Designing an antibody Fv against an ASCH domain-containing protein

Target sequence: MKYKVGDVVLVETFAGPKVHVRLKKRILKPKNGWGADGWDAQLIYKKEVDTLRKNGVPYKKDTKPVVFVFDWHIIKRKR

Starting Fv: VH: EVQLQESGPSLVKPSQTLSLTCSVTGVSITDDLWNWIRKFPGNKFEYMGYIDYYGIAQYNPSLKSRISFTRDTSKNQFYLKLNSVTTEDTATYYCAIGDFAIWGAGTTVTVSS VL: DVVMTQSPVSLPVSLGDQASISCRSSQSLESSDGKAGLHWFLQKPGQSPKLLIYKVSTRVSGVPDRFSGSGSGTDFTFKISRVEAEDLGVYFCFQTRRPRFTFGGGTKLEIK

Predicted complex (target, then binder):
Amino acid sequence: MKYKVGDVVLVETFAGPKVHVRLKKRILKPKNGWGADGWDAQLIYKKEVDTLRKNGVPYKKDTKPVVFVFDWHIIKRKR
Amino acid sequence: EVQLQESGPSLVKPSQTLSLTCSVTGVSITDDLWNWIRKFPGNKFEYMGYIDYYGIAQYNPSLKSRISFTRDTSKNQFYLKLNSVTTEDTATYYCAIGDFAIWGAGTTVTVSS
Amino acid sequence: DVVMTQSPVSLPVSLGDQASISCRSSQSLESSDGKAGLHWFLQKPGQSPKLLIYKVSTRVSGVPDRFSGSGSGTDFTFKISRVEAEDLGVYFCFQTRRPRFTFGGGTKLEIK
């Protein structure tokens, strides 16, 4: 398994900016074939949340939301 | 078994807001991601975005200023709003479960004066 | 965005023929976690789209063995070993490797 709970990873976003998230919970969909495998992950840097909001993502002001991240949109582990 | 059904107006005037509902049976909408996709005349599909397990929407950037997704977990429905429509928004609109294994039958929306 | 190019646009066949459909992407769809994020679905006239193959080559449960997928990188192929009347319709590839999922233009499978 390449990634684990607690890892901070850089991810591609639909809005365009790449952001860092902390992996919180593994999400697997094995019964229905492909599934939307990925992670519940938390945005960790306020500046990146603010950038996403400026790019149209409807996050609440001054929050660090938990979001779903697809496996194949993870670029690399930060450390 | 899981089923999805789109509903909403078939005709919308330019500059108005298009509002669509996807009604889901057979699974709770909190248990998956939910997609909106549209198909233009000529078999051209466009992915519009999804609403995730937490009700957080992710949109195709080409639509980000005009589009919003919401959901109502008590009704097991999720919604699309597309503001300021033009004739170029004429399409068949589909909802689909997160792995795209199940789609609704689609609802055709014409934007015309 | 990743541009997906399907060929041919129309594929006339006789029942029992093999059919082969190409899908090419403008960027690699390879993933560090396994098979490429390239998928195939069918839409018959007046019906909902139906997912057939995901992650290049994995058939959705209940999809007959005559349907198969292959390829890697930027070049992918969908095949029907022996076309049946129920297979007619428009086939699409699409990719989920990059966040803005994109679709091929479709290939109409029709009788000669």
């Amino acid at each position: 398994m390449k990634y684990k709970v607690g890892d901070v990873v850089l991810v591609e976003t639909f809005a365009g900016p790449k952001v860092h998230v902390r992996l919180k919970k593994r999400i697997l969909k094995p019964k229905n074939g492909w599934g939307a495998d990925g992670w519940d992950a938390q945005l960790i840097y306020k500046k990146e949340v603010d950038t996403l909001r400026k790019n149209g993502v409807p996050y609440k002001k001054d929050t660090k939301p938990v979001v779903f991240v697809f496996d194949w949109h993870i670029i690399k582990r930060k450390r | 078994e899981v089923q999805l059904q789109e509903s909403g107006p078939s005709l919308v005037k330019p500059s108005q807001t298009l509002s669509l509902t996807c009604s889901v049976t057979g699974v709770s909408i909190t248990d998956d991601l939910w997609n909106w996709i549209r198909k233009f005349p000529g078999n051209k599909f466009e992915y519009m975005g999804y609403i995730d397990y937490y009700g957080i929407a992710q949109y195709n950037p080409s639509l980000k200023s005009r589009i919003s997704f919401t959901r109502d977990t008590s009704k097991n429905q999720f919604y699309l709003k597309l503001n300021s429509v033009t004739t170029e928004d004429t399409a068949t609109y589909y909802c689909a479960i997160g792995d795209f294994a199940i789609w609704g039958a689609g609802t055709t929306v014409t934007v015309s004066s | 965005d990743v541009v997906m190019t399907q060929s041919p646009v129309s594929l006339p066949v006789s029942l029992g023929d093999q059919a082969s459909i190409s899908c090419r992407s403008s960027q690699s769809l390879e993933s560090s976690d396994g098979k490429a994020g390239l998928h195939w679905f069918l839409q018959k006239p007046g019906q909902s789209p139906k997912l057939l193959i995901y992650k290049v080559s994995t058939r959705v449960s209940g999809v007959p063995d005559r349907f198969s997928g292959s390829g890697s990188g930027t070049d992918f192929t969908f095949k029907i070993s022996r076309v049946e009347a129920e297979d007619l319709g428009v086939y699409f590839c699409f990719q989920t490797r990059r966040p803005r999922f994109t679709f091929g233009g479709g290939t109409k499978l029709e009788i000669k």

Numbering runs sequentially along each chain shown. Binder residues are marked HC (heavy chain) or LC (light chain), and unmarked residues belong to the target. The starting Fv covers an aromatic surface made of Phe14, Trp34, Phe68, Phe70, Trp72 and His73, along with the charged Glu12, Lys29 and Asp40. Every structure and binding effect here is computed, not measured. Each variant applies its swaps to the working design, the best one so far, and is compared with it.

1. What do HC D32T, HC Y53K, HC I56N and LC F101S do to the starting Fv? Result: The set is predicted to be neutral, so the starting Fv stays. HC Thr32 trades a salt bridge to Lys29 for contact with Trp34, while HC Lys53 leaves Ile27 and Phe68 to pair with Asp40. HC Asn56 loses Tyr59, and LC Ser101 loses Phe14, Phe70 and His73. The binder shifts, and new contacts with Trp34 may offset the losses.

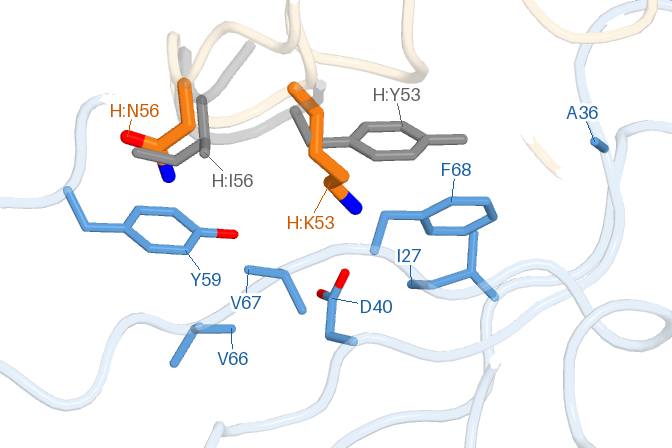
HC Y53K and HC I56N near Ile27, Asp40, Tyr59 and Phe68, with old side chains gray, new ones orange and target residues blue. Only one of the repeated predictions is pictured each time, with dashes for its possible hydrogen bonds; a bond that most other predictions lack is treated as absent in the text.

2. How does a variant with HC Y59D, HC G98K and LC R97L fare? Result: It underperforms in silico. HC Tyr59 originally rests on Pro58, HC Gly98 grazes Trp34 and Ala36, and LC Arg97 hydrogen-bonds to Trp72 and His73. The variant cannot be placed reliably, so its contacts offer no explanation.

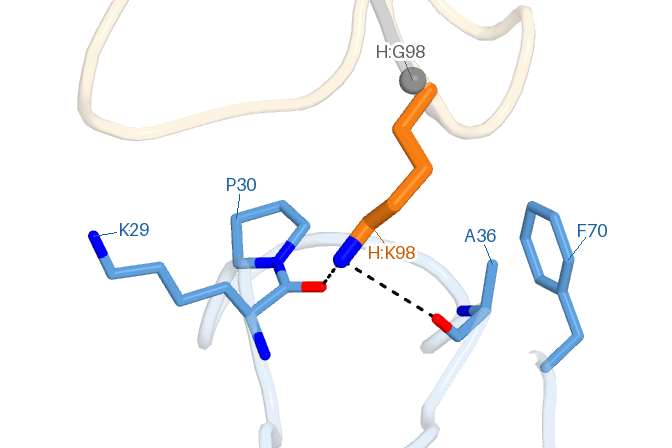
HC G98K with Lys29, Pro30, Ala36 and Phe70.

3. What follows from HC L33F, HC Q58V, LC R97Y and LC R98N? Result: The variant scores far below the working design. Its binding mode is uncertain. The swaps remove the side chains that bond to Tyr59 (HC Gln58), the Trp72 backbone (LC Arg97) and Glu12 (LC Arg98), and a ring in place of HC Leu33 may crowd Phe68 and Phe70.

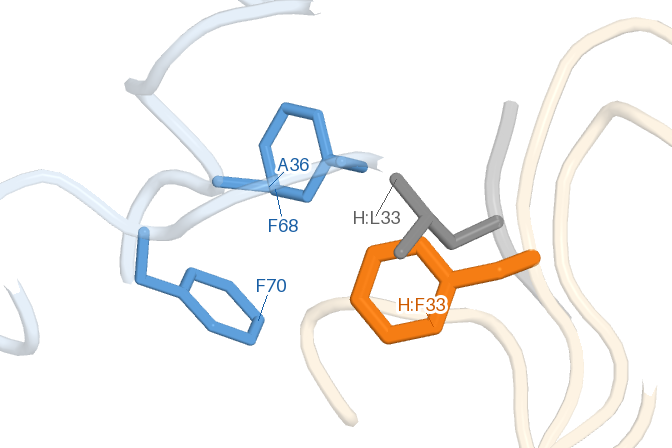
HC L33F beside Ala36, Phe68 and Phe70.

4. What about HC Y50D, HC Q58K, LC R98E and LC F101Y? Result: Together they are predicted to be strongly deleterious. No dependable complex emerges, but the old contacts suggest misplaced charge. HC Tyr50 and HC Gln58 both lie against the nonpolar Phe14, and LC Glu98 puts an acid where arginine paired with Glu12.

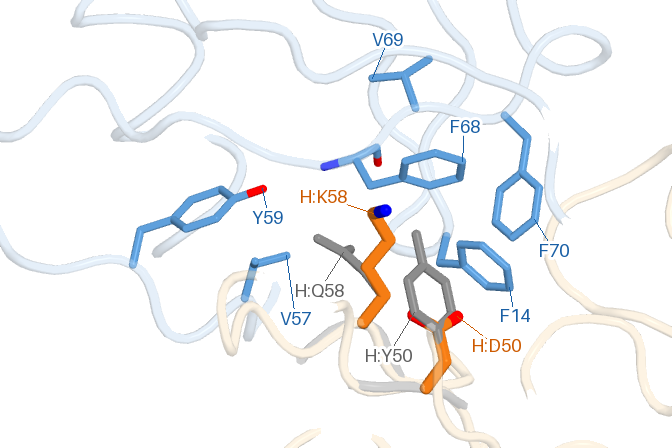
HC Q58K and HC Y50D, laid onto the earlier design's pose, near Phe14, Tyr59 and Phe70.

5. How do HC Y54N, LC R100P and LC F101W compare? Result: This variant outperforms the starting Fv in silico and becomes the working design. In CDR-L3, LC Trp101 keeps the contacts with Phe14, Phe70 and His73 and adds a hydrogen bond to His73, plausibly through the ring NH that phenylalanine lacks. The smaller HC Asn54 preserves the hydrogen bond to Asp40, while LC Pro100 only skims Phe14, which the arginine lay against. No swap can be credited alone.

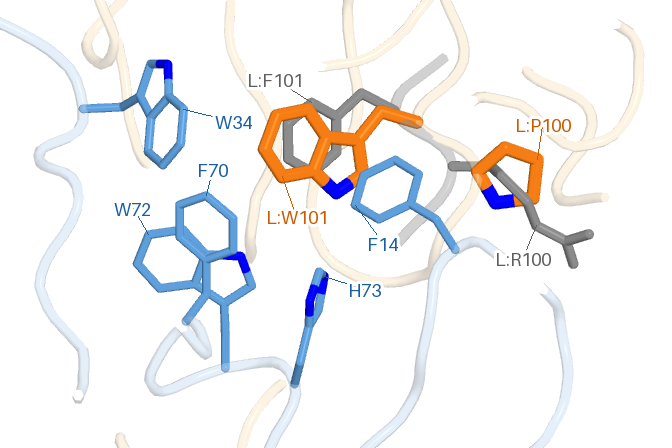
LC F101W and LC R100P with Phe14, Phe70 and His73.

6. What is the effect of HC G98Q, HC D99E and LC R97S? Result: The modelled interface deteriorates. HC Gln98 reaches Ala36, but the longer HC Glu99 lies on Trp34 and gives up the aspartate's hydrogen bond to the Gly33 backbone. LC Ser97 loses the arginine's bonds to Glu12 and the Trp72 backbone. The added packing probably does not repay these polar losses.

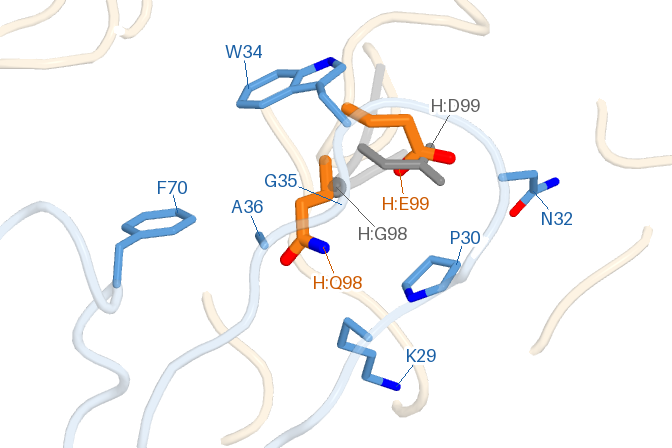
HC D99E and HC G98Q near Asn32, Trp34, Gly35 and Ala36.

7. Where do HC D32A, HC N54S and LC W101I leave the design? Result: The variant underperforms in silico by a wide margin. HC Ala32 cannot form the salt bridge to Lys29, and HC Ser54 lets go of Asp40 and Val66. LC Ile101 retains Phe14 but not Phe70 or His73. The binder shifts, perhaps because several anchors disappear at once.

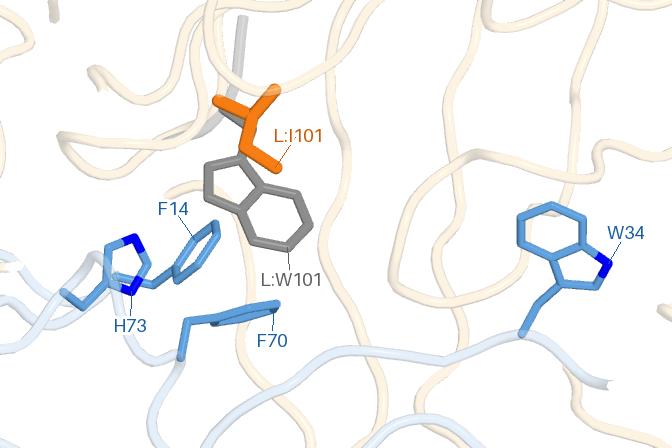
LC W101I with Phe14, Trp34, Phe70 and His73.

8. What happens with HC L33I, HC I56L, LC S32A and LC Y54R? Result: The variant scores below the working design. HC Ile33 and LC Ala32 keep much the same contacts, while HC Leu56 loses Tyr59. The framework residue LC Tyr54 covered Gly33 and Trp34 and bonded to the Gly33 backbone. Its replacement sits near Lys29, where the positive charges probably repel.

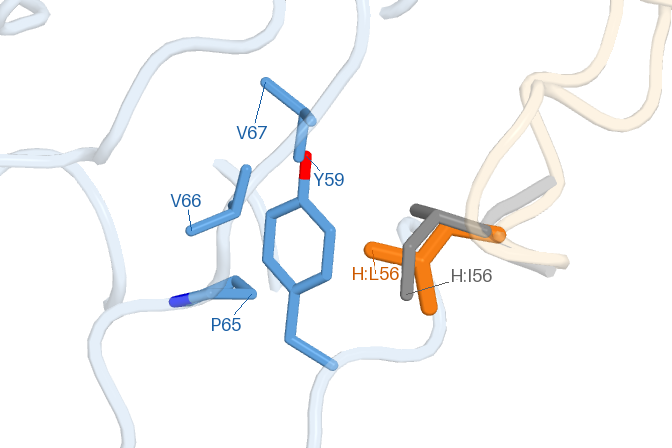
HC I56L beside Tyr59, Val66 and Val67.

9. How does the interface respond to HC D52T, HC F100V and LC Y54K? Result: It deteriorates sharply in the model. HC Thr52 still touches Phe68 but lacks the aspartate's hydrogen bond to its backbone. HC Val100 loses Trp34, and LC Lys54 only brushes Gly33 and Trp34. Taking both aromatic rings away from this target loop may leave it poorly held.

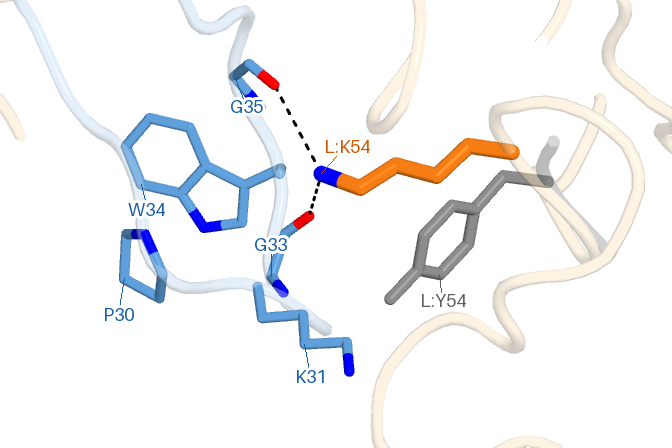
LC Y54K near Lys31, Gly33 and Trp34.

10. What comes of HC F100V, LC G37M, LC V56A and LC R98Y? Result: The set is predicted to be beneficial and is carried forward. In CDR-L1, LC Met37 reaches Trp34 and Trp72, where glycine made no lasting contact, and a flexible nonpolar chain plausibly suits those rings. LC Tyr98 replaces a salt bridge to Glu12 with packing, and LC Ala56 stays off the target. HC Val100 touches Trp34 this time, so that swap, shared with variant 9, is tolerable in some settings.

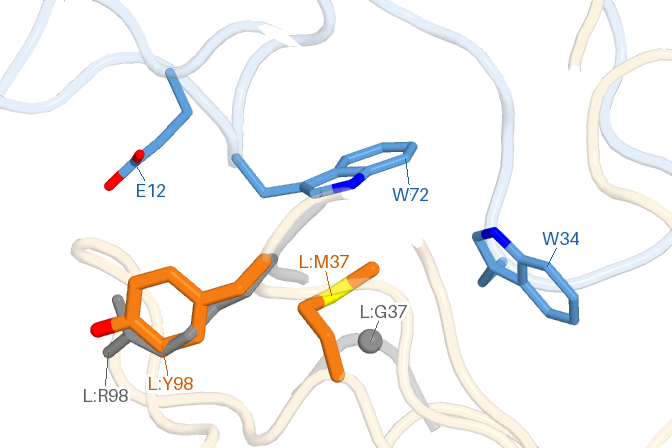
LC R98Y and LC G37M with Glu12, Trp34 and Trp72.

11. What do the CDR-H2 swaps HC Y50E, HC D52E and HC Y53L produce? Result: The variant scores far below the working design. Its placement is unresolved. HC Tyr50 covered Phe14 and Phe70, HC Asp52 bonded to the Phe68 backbone, and HC Tyr53 lay across Ile27, Lys29 and Phe68. As in variant 4, an acid at HC position 50 may be costly to bury against aromatic rings.

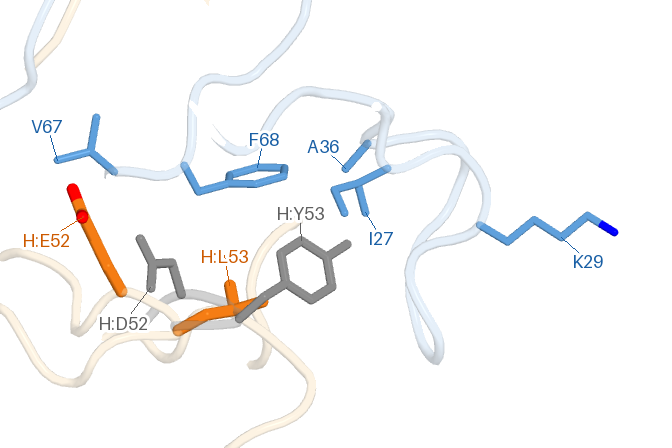
HC Y53L and HC D52E near Ile27, Lys29 and Phe68.

12. How do HC N54I, HC G98D and HC A101L fare? Result: They are predicted to be strongly deleterious. HC Ile54 touches Asp40, Val66 and Val67 but cannot make the asparagine's hydrogen bond to Asp40, and bonds elsewhere to Tyr59 and Gly33 vanish. Yet HC Asp98 gains a salt bridge to Lys29 and HC Leu101 meets Trp34, so the contacts only partly explain the drop.

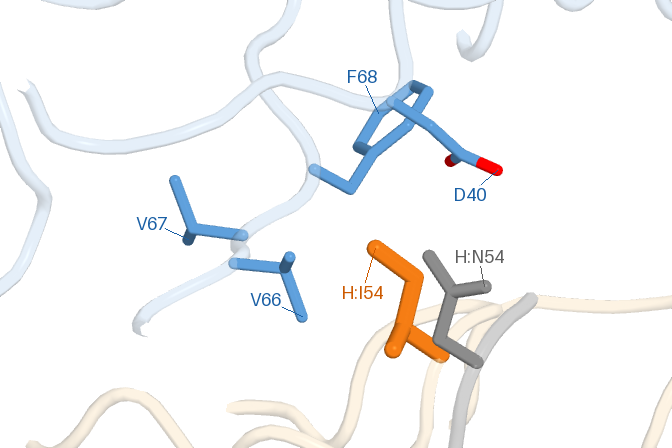
HC N54I with Asp40, Val66 and Val67.

13. What changes with HC D99E, LC R97Y and LC P100M? Result: The variant underperforms in silico. HC Asp99 bonded to the backbone of Asn32, Gly33 and Gly35, whereas HC Glu99 bonds to Trp34 through its own backbone. The shorter acid may fit this loop better. LC Tyr97 exchanges a hydrogen bond to Trp72 for packing, and LC Met100 settles against Phe14.

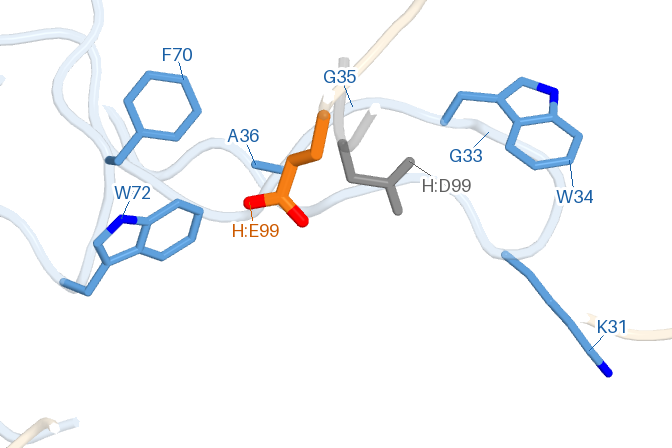
HC D99E among Gly33, Trp34, Gly35, Ala36 and Trp72.

14. What is predicted for HC D52H, HC A101D, LC K55V and LC F94K? Result: The modelled interface deteriorates severely. With no trustworthy structure, only the old contacts offer clues. HC Asp52 bonded to Phe68, HC Ala101 touched Asn32, and LC Lys55 and LC Phe94 both met Trp34. New charges at these packed positions may be hard to accommodate.

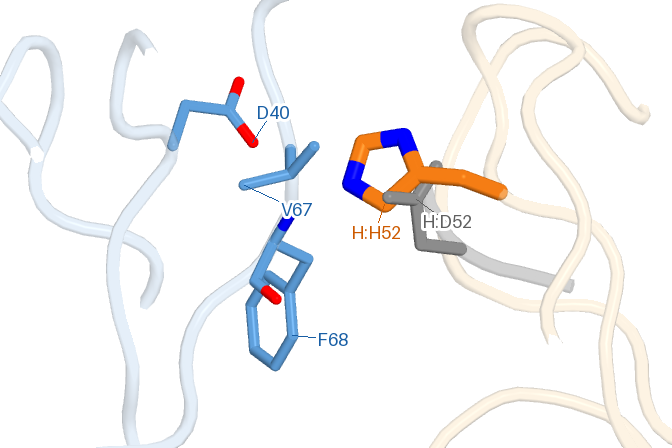
HC D52H beside Asp40, Val67 and Phe68.

15. How does a variant with HC A101P, LC A36S and LC H39M compare? Result: It scores above the working design and replaces it. In CDR-H3, HC Pro101 lies against Trp34, whereas the alanine touched Asn32. LC Met39 gives up the histidine's contact with Trp34, and LC Ser36 stays clear of the target. HC Val2 and HC Asp32 also reach Trp34, the latter bonding to the Gly35 backbone. Closer heavy-chain packing around Trp34 may outweigh the hydrogen bonds lost at Lys29 and Gly33.

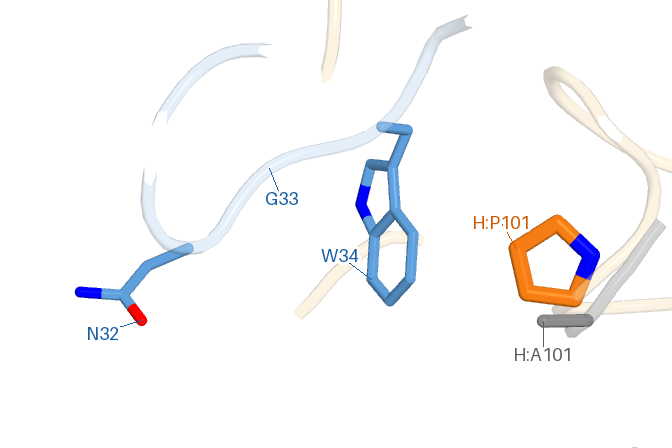
HC A101P with Asn32, Gly33 and Trp34.

16. What do HC Y50I, HC D52L and HC G98D do? Result: They are predicted to be neutral and are not kept. HC Ile50 covers Phe14 and Phe70 as the tyrosine did, suggesting that a ring is not essential there. HC Leu52 loses the bond to Phe68, while HC Asp98 meets Ala36. New bonds elsewhere, to Lys29 and the Val66 backbone, may compensate.

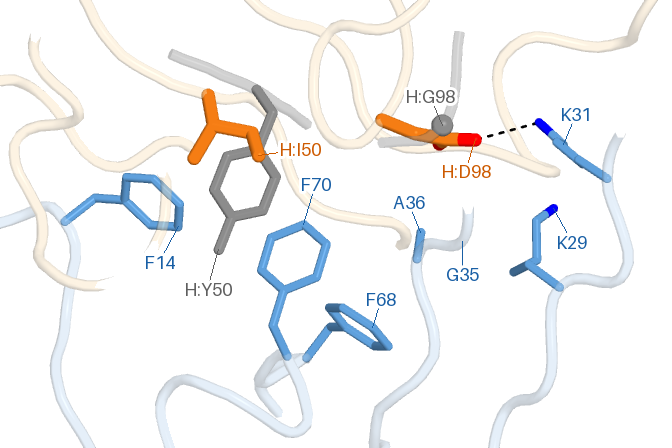
HC Y50I and HC G98D near Phe14, Lys29, Ala36 and Phe70.

17. What follows from HC D52W, HC N54L and HC Y59L? Result: The variant underperforms heavily in silico. HC Trp52 spreads over Asp40, Val66, Val67 and Phe68 but loses the bond to the Phe68 backbone. HC Leu54 drops the bond to Asp40, and HC Leu59 remains peripheral. HC Tyr50 and HC Tyr53 take over those bonds, but the latter leaves Ala36 and Phe68, suggesting that the bulky tryptophan displaces its neighbours.

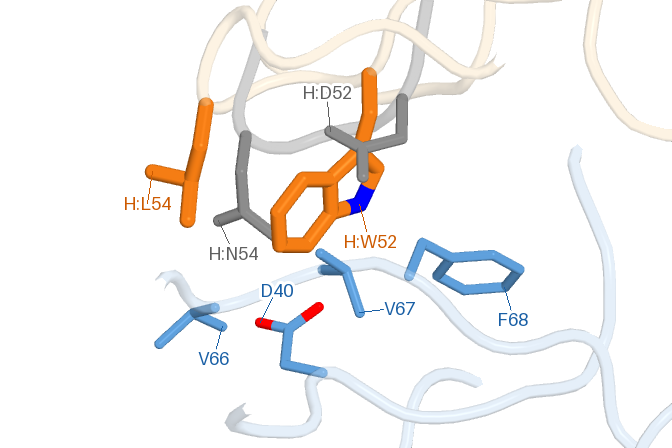
HC D52W and HC N54L with Asp40, Val66, Val67 and Phe68.

The best design overall is variant 15, which scores far above the starting Fv and has a confidently predicted interface. It carries Y54N, F100V and A101P in the HC, and A36S, G37M, H39M, V56A, R98Y, R100P and F101W in the LC.

Final Fv: VH: EVQLQESGPSLVKPSQTLSLTCSVTGVSITDDLWNWIRKFPGNKFEYMGYIDYNGIAQYNPSLKSRISFTRDTSKNQFYLKLNSVTTEDTATYYCAIGDVPIWGAGTTVTVSS VL: DVVMTQSPVSLPVSLGDQASISCRSSQSLESSDGKSMLMWFLQKPGQSPKLLIYKASTRVSGVPDRFSGSGSGTDFTFKISRVEAEDLGVYFCFQTRYPPWTFGGGTKLEIK

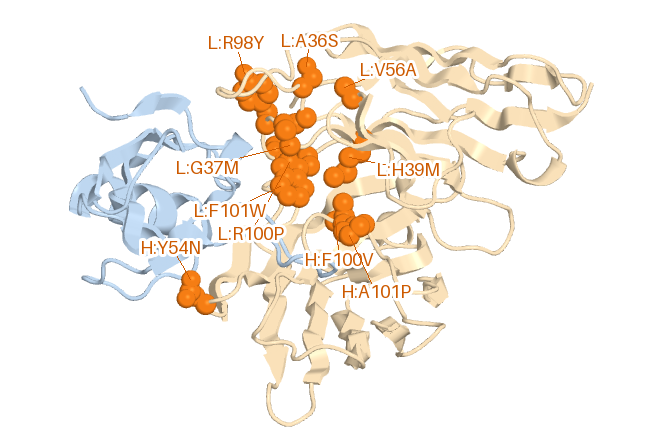
The whole final complex, with the target pale blue, the binder pale orange and side chains that differ from the start as orange spheres.

What does this target want from a binder? Because swaps always come in groups, preferences at single positions are inferences. The predictions favor nonpolar cover for Phe14, Phe68 and Phe70, supplied by HC Leu33, tyrosine or isoleucine at HC position 50, LC Pro99 and LC Trp101, which also hydrogen-bonds to His73. They also favor nonpolar partners for the target's tryptophans, such as HC Pro101 at Trp34 and LC Met37 at Trp72.

Around that core, the predictions favor well-fitted polar side chains: HC Asn54 for Asp40, HC Gln58 for Tyr59, HC Asp99 for the loop from Lys29 to Gly35, and LC Arg97 for the Trp72 backbone. HC Asp52 suits the Phe68 backbone, although leucine is tolerated there in one combination. They disfavor variants with an acid at HC position 50, a ring at HC position 52, an aliphatic side chain at HC position 54, glutamate at HC position 99 or a positive charge at LC position 54.